Student: The target is thioredoxin from Cyanobacteriota: MVLSVNERTFKQEVLESSTPVLVHFWAPWCGLCRLISPILIRFQAESGQNVKLVSINADESLKLANTYRLTTLPTLILFEHGQVVHRLEGFHGRDDLQKAIKKMMLSTLVTTV

The starting minibinder is: NEAREVAEGAALLFEIFKRNPSEPARRSMRRAKRVLRRAIADEEDPELVRSARDLIRRMEDYLEANQ

The two are predicted to dock like this:
């Protein structure tokens, strides 16, 4: 299940989380964003709930779009203890996104043992 | 300053909108324009207001040219 987060809940749900948080910045008009949502949900389930998946609609969170300097969508940012530890962006299609997410999640699972 | 953060975010999204033209994107751009206009309504910094108004004008020009 993907938790929807906005500017009012970002601090509590992302920065103050004791669990690593994968933030998915998206927008309704972003076609690739719609294609990757099932991939992200599957990776969250495979992580055994060791990674919290949240989504942020960039259209409705202009201040967060500025804070994290969005240049493309989707943009994925992995937070650990309130700090950015990975950033994935500039995807050209479903396949390179799937590979990038797998690589990031494998690195995270090894680190968080 | 909240108005500055909103203006800078709107500028970033405008660049993304231009690469992803569609009717939903145009609606989102119109919304972003409204949010920016409201964010600067009480703003007293003349440079910020001028910069935000310029951005709004550029967004309007884009929407008109790409109807």
């Amino acid at each position: 299940m993907v938790l929807s987060v906005n500017e009012r809940t970002f601090k509590q749900e992302v920065l103050e989380s004791s669990t690593p948080v994968l933030v998915h910045f998206w927008a309704p008009w972003c076609g690739l964003c719609r294609l990757i949502s099932p991939i992200l949900i599957r990776f969250q389930a495979e992580s055994g709930q060791n990674v919290k998946l949240v989504s942020i609609n960039a259209d409705e969170s202009l201040k967060l779009a500025n804070t994290y300097r969005l240049t493309t969508l989707p943009t994925l940012i992995l937070f650990e203890h309130g700090q950015v530890v990975h950033r994935l962006e500039g995807f050209h299609g479903r396949d390179d996104l799937q590979k990038a997410i797998k690589k990031m999640m494998l690195s995270t699972l090894v680190t968080t043992v | 300053n909240e108005a500055r953060e909103v203006a800078e975010g709107a500028a970033l999204l405008f660049e993304i909108f231009k690469r992803n033209p569609s009717e939903p994107a145009r609606r989102s751009m119109r919304r972003a324009k409204r949010v920016l206009r409201r964010a600067i309504a009480d703003e007293e910094d003349p440079e910020l207001v001028r910069s935000a108004r310029d951005l709004i004008r550029r967004m309007e020009d884009y929407l008109e040219a790409n109807q």

Tutor: All the structures and effects we discuss are model predictions, untested by experiment.

Student: What happens when the binder takes G9E and F17M?

Tutor: The pair is predicted to destabilize the complex severely, leaving no reliable binding mode. In the binder's first helix, Gly9 lies close to the target's Leu62 and Asn66, while Phe17 rests against the target's Trp29. Glutamate may crowd a tight spot, and methionine gives up an aromatic ring, but their effects can't be separated. The starting sequence remains the working design.

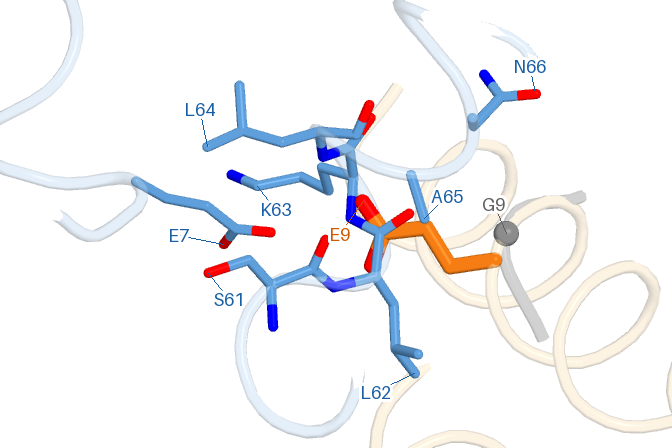
G9E is overlaid on the earlier pose near target Leu62, Lys63 and Asn66, with the old side chain gray, the new one orange and target residues blue. Throughout, dashed lines are the polar contacts of just the one model drawn; the text counts only contacts that most of the models share.

Student: What about E2M with N20S?

Tutor: That makes a poorer predicted binder, so neither is kept. The binder's Glu2 forms a salt bridge with target Lys63. Methionine still touches the lysine but cannot pair with its charge, and binder Glu5 takes up the bridge, perhaps compensating only partly. In the binder's loop, Ser20 meets target Trp29 as Asn20 does, though it could still contribute to the decline.

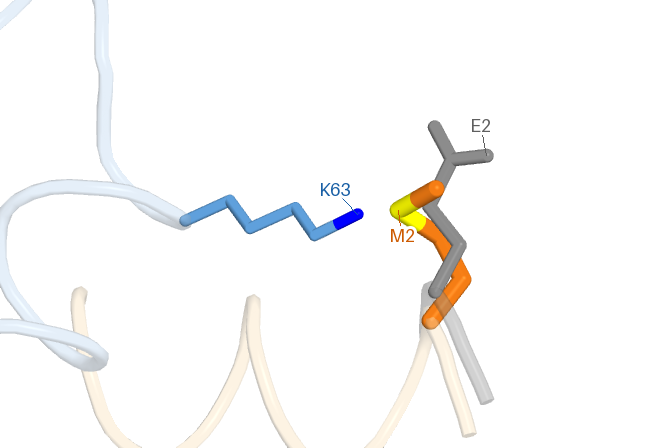
E2M is shown beside target Lys63.

Student: And A10V together with A32T?

Tutor: The result is a much better predicted binder and becomes the working design. The binder's two alanines, one on each of its first two helices, only graze target Leu62. Valine and threonine both reach it properly. Their branched side chains plausibly cover more of this hydrophobic residue, although the round doesn't tell us which matters more.

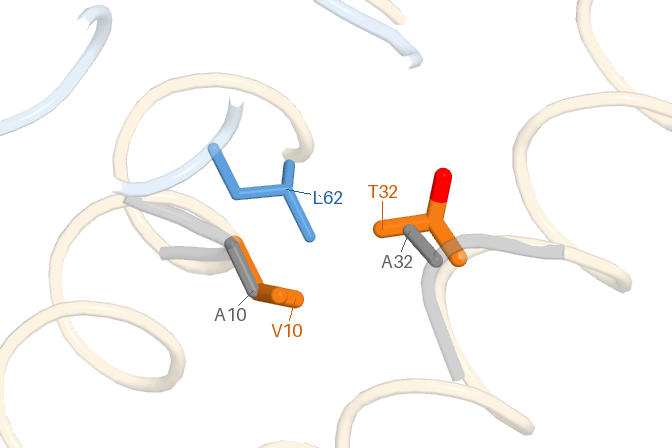
A10V and A32T are shown with target Leu62.

Student: How do F17V and A25E fare?

Tutor: They are predicted to be very harmful, and we set them aside. Binder Phe17 and Ala25 both lie against target Trp29, whereas the variant has no dependable placement. Valine offers the tryptophan less surface, and glutamate brings a negative charge near target Asp59. Either could be responsible.

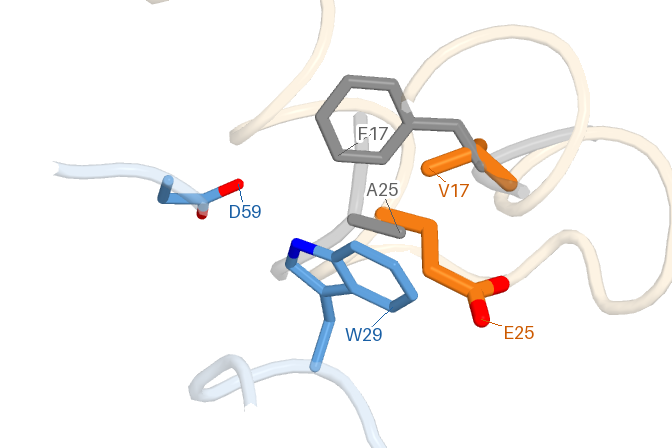
F17V and A25E are shown with target Trp29 and Asp59.

Student: What does this round make of F17N and P24V?

Tutor: Together they are predicted to stabilize the complex, and both join the working design. Binder Asn17 keeps the contact with target Trp29, so a ring isn't essential there. Early in the binder's second helix, Pro24 only brushes Trp29, while valine settles against both it and target Pro28. That added nonpolar contact may explain the gain, which comes despite losing a salt bridge between binder Arg31 and target Asp59.

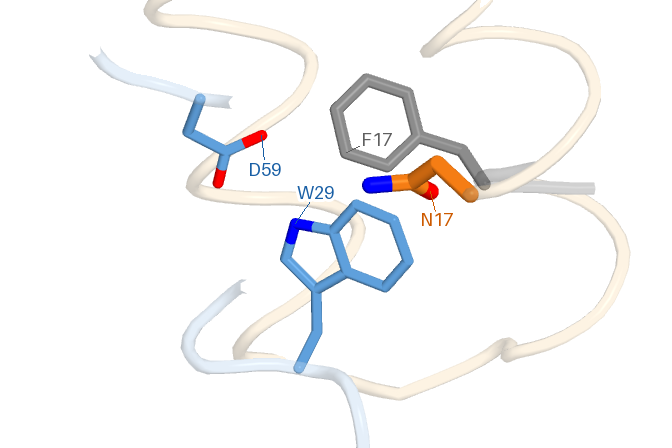
F17N is shown with target Trp29 and Asp59.

Student: Suppose we add S22M and T32Y.

Tutor: We get a far poorer predicted binder and keep neither. The binder's loop residue Ser22 skims target Trp29, but methionine finds no lasting partner. Thr32, now only lightly touching target Asp59 and Leu62, becomes a tyrosine that hydrogen-bonds to Trp29 and Asp59. Meanwhile, binder Asn20 and Ala25 lose Trp29, and Val24 loses target Pro28. The bulky ring may gain its bonds at the expense of the surrounding fit.

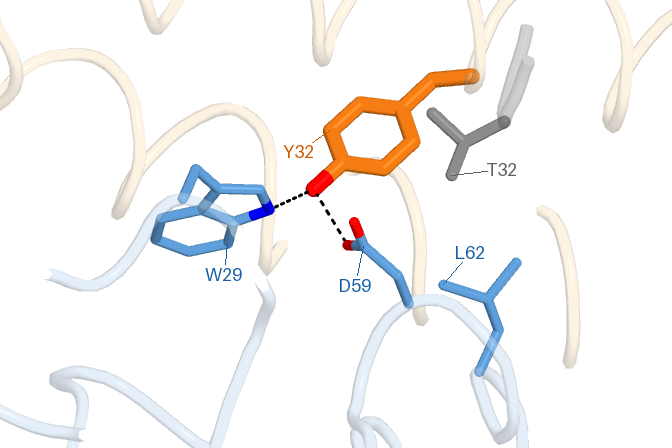
T32Y is shown with target Trp29, Asp59 and Leu62.

Student: What comes of G9S with R31H?

Tutor: Strong destabilization is predicted, with no trustworthy arrangement of the complex, so both are dropped. Serine adds a small side chain where binder Gly9 approaches target Leu62 and Asn66. Histidine largely removes the positive charge that binder Arg31 holds near target Asp59 and Glu60. Crowding and weaker charge attraction are both plausible.

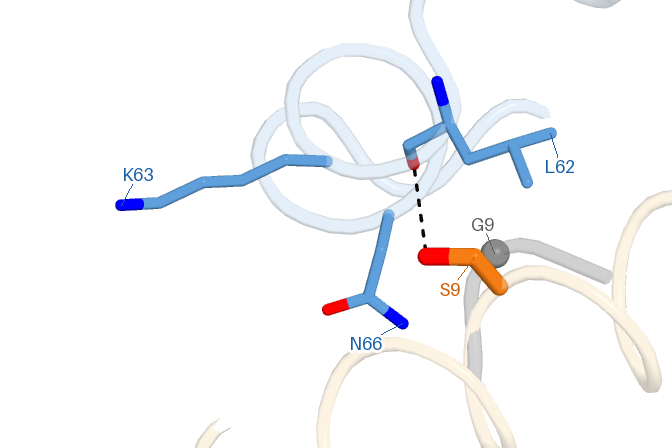
G9S is shown with target Leu62, Lys63 and Asn66.

Student: How about V10E and R19F?

Tutor: This pair is predicted to be highly harmful and is not carried forward. Binder Val10 touches target Leu62, and binder Arg19 hydrogen-bonds to the backbone of target Thr71. The variant can't be placed with confidence, but glutamate is a poor chemical match for leucine, and phenylalanine's side chain cannot make that hydrogen bond.

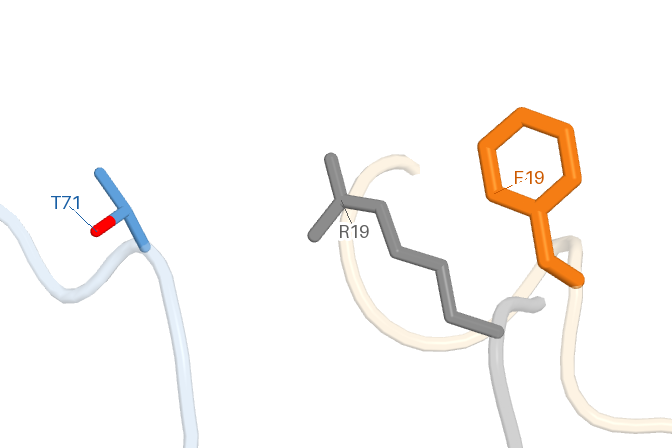
R19F is overlaid on the earlier pose beside target Thr71.

Student: What does E2Y do alone?

Tutor: It gives a much poorer predicted binder, so Glu2 stays. The binder's glutamate both touches target Lys63 and pairs with its charge; with tyrosine, no convincing complex emerges. Methionine here is also part of a decline, which suggests that the negative charge matters.

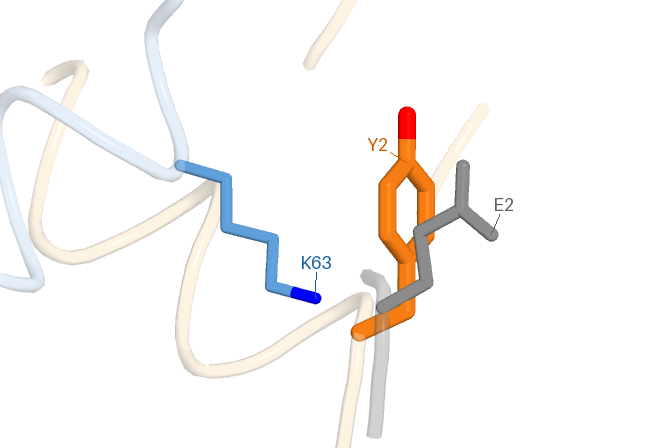
E2Y is shown beside target Lys63.

Student: And G9W by itself?

Tutor: It is predicted to destabilize the complex greatly, and the binder keeps Gly9. Glycine sits close to target Leu62 and Asn66, whereas the tryptophan variant has no credible binding mode. There is probably too little room between the two helices. That also fits the glutamate and serine variants, though only this round isolates the position.

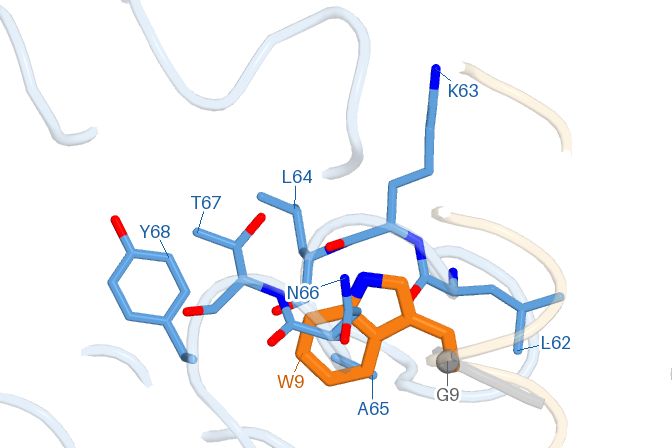
G9W is overlaid on the earlier pose near target Leu62, Ala65 and Asn66.

Student: What is the effect of V10G?

Tutor: It is predicted to be helpful and enters the working design. The contacts don't explain why. Glycine only grazes target Leu62, where valine makes fuller contact. Binder Val35 also loses Leu62, and binder Glu8 loses its hydrogen bond to target Asn66. Valine is evidently dispensable, which hints that Thr32 matters in the earlier gain without establishing it.

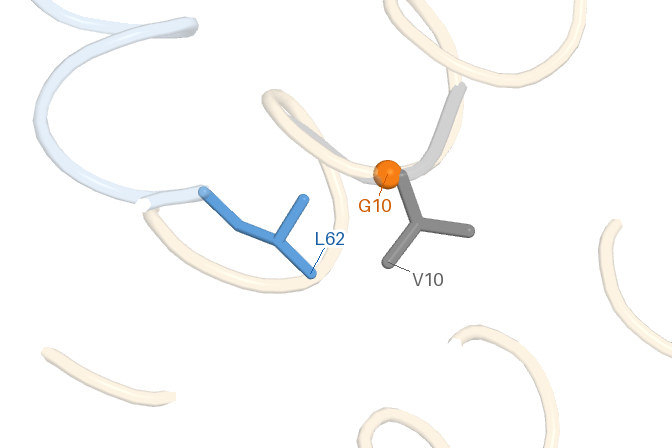
V10G is shown beside target Leu62.

Student: Where do E2D and I16Y take us?

Tutor: To a far poorer predicted binder with no reliable placement, so the working design stands. Aspartate keeps binder Glu2's charge but has a shorter reach toward target Lys63. Binder Ile16 nestles among target Trp29, Leu70, Thr71, Thr72 and Leu73, a niche that tyrosine may overfill. We can't divide the loss between them.

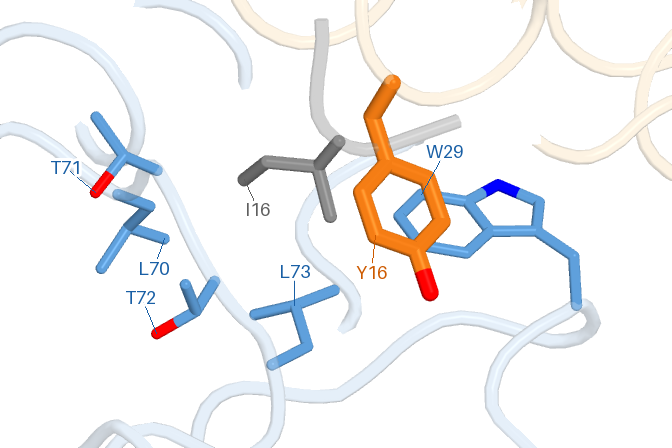
I16Y is shown with target Trp29 and Leu70 through Leu73.

Student: What happens with L13I and R19W?

Tutor: They are predicted to be harmful, and neither stays. Binder Leu13 touches target Trp29, Ala58 and Leu62; isoleucine, branching closer to the backbone, trades Trp29 for Ala65. Binder Trp19 loses arginine's hydrogen bond to target Thr71 and has no steady contact. Binder Asn20 switches from lying against Trp29 to bonding with its backbone, and binder Arg31 meets target Glu60, but these changes apparently don't compensate.

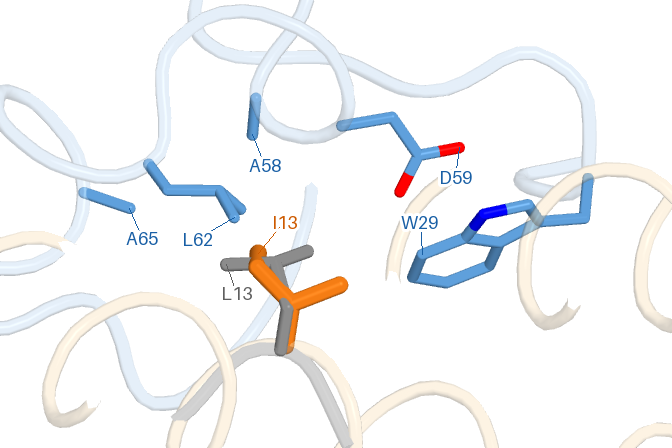
L13I is shown with target Trp29, Ala58, Leu62 and Ala65.

Student: And the combination of E8A and N17H?

Tutor: It is predicted to destabilize the complex substantially, so we leave it. Binder Ala8 still touches target Asn66, and binder His17 keeps target Trp29 while adding a hydrogen bond to target Asp59. Nothing in those contacts accounts for so large a decline.

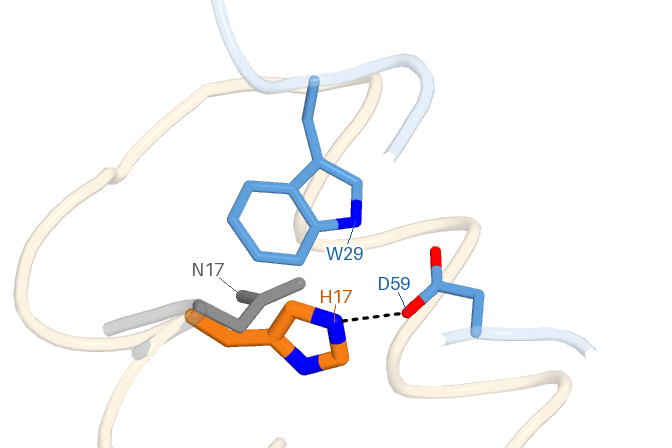
N17H is shown with target Trp29 and Asp59.

Student: What about N17W alone?

Tutor: That is predicted to be roughly neutral, and Asn17 remains. The binder's tryptophan keeps target Trp29 and also touches and hydrogen-bonds to target Asp59. Binder Leu13, Ser28 and Thr32 gain contact with target Ala65, Asp59 and Leu62, respectively. However, Leu13 loses Trp29, and binder Ile16 loses target Thr72 and Leu73. The gains and losses seem to cancel.

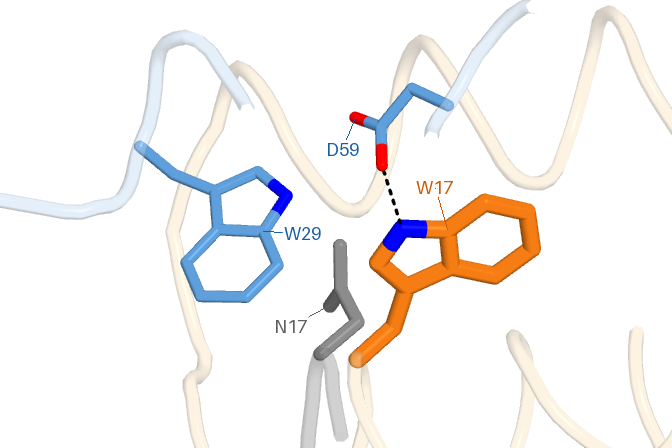
N17W is shown with target Trp29 and Asp59.

Student: How does the binder respond to G10W and N20Y?

Tutor: It becomes a much poorer predicted binder, and both are discarded. Binder Trp10 presses against target Leu62, which glycine only skims. Binder Tyr20 keeps target Trp29, reaches Cys30 and hydrogen-bonds to the backbone of Leu73. But the binder shifts, and its Arg19 loses the bond to target Thr71. One or both rings may be pushing it out of a better position.

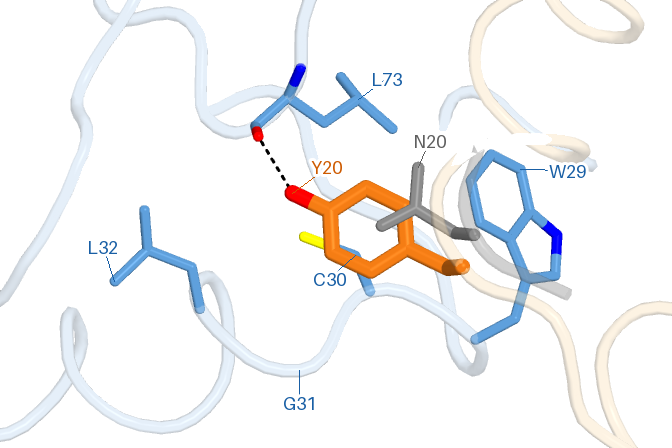
N20Y is shown with target Trp29, Cys30 and Leu73.

Student: Which design is best overall?

Tutor: The working design from the V10G round. It differs from the start by A10G, F17N, P24V and A32T, and is a far better predicted binder with a confidently modelled interface.

Its sequence is: NEAREVAEGGALLFEINKRNPSEVARRSMRRTKRVLRRAIADEEDPELVRSARDLIRRMEDYLEANQ

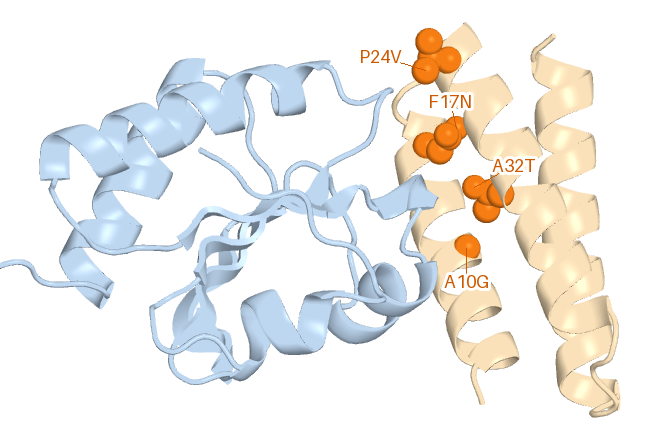
The final complex is shown with the target pale blue, the binder pale orange and the side chains that differ from the start as orange spheres.

Student: So what does this target want from a binder?

Tutor: The predictions favor a close fit around the target's Trp29 and Leu62. Binder Leu13 spans both, and Ile16 sits between Trp29 and the target's Leu70 to Leu73 loop, so medium-sized hydrophobic side chains appear suitable. Binder Asn17, Asn20, Val24 and Ala25 also surround Trp29, while Val6 meets Leu62. Position 17 accepts asparagine or tryptophan. Val24 and Thr32 each arrive in a favorable pair, so their individual value is uncertain.

The favored polar contacts join binder Glu2 to target Lys63, binder Arg19 to the backbone of target Thr71, and binder Ser28 to target Trp29 and Asp59. These call for an acidic side chain, a long hydrogen-bond donor and a small hydroxyl-bearing residue, respectively.

On the binder, the predictions favor glycine at 9 and prefer glycine to valine at 10. They argue against tryptophan at 9 and tyrosine at 2 and, less directly because the substitutions come in pairs, against aromatic rings at 10, 16, 19, 20 and 32. Avoid adding bulk just to gain a hydrogen bond, especially where it could displace the existing contacts around the target's Trp29 and Thr71.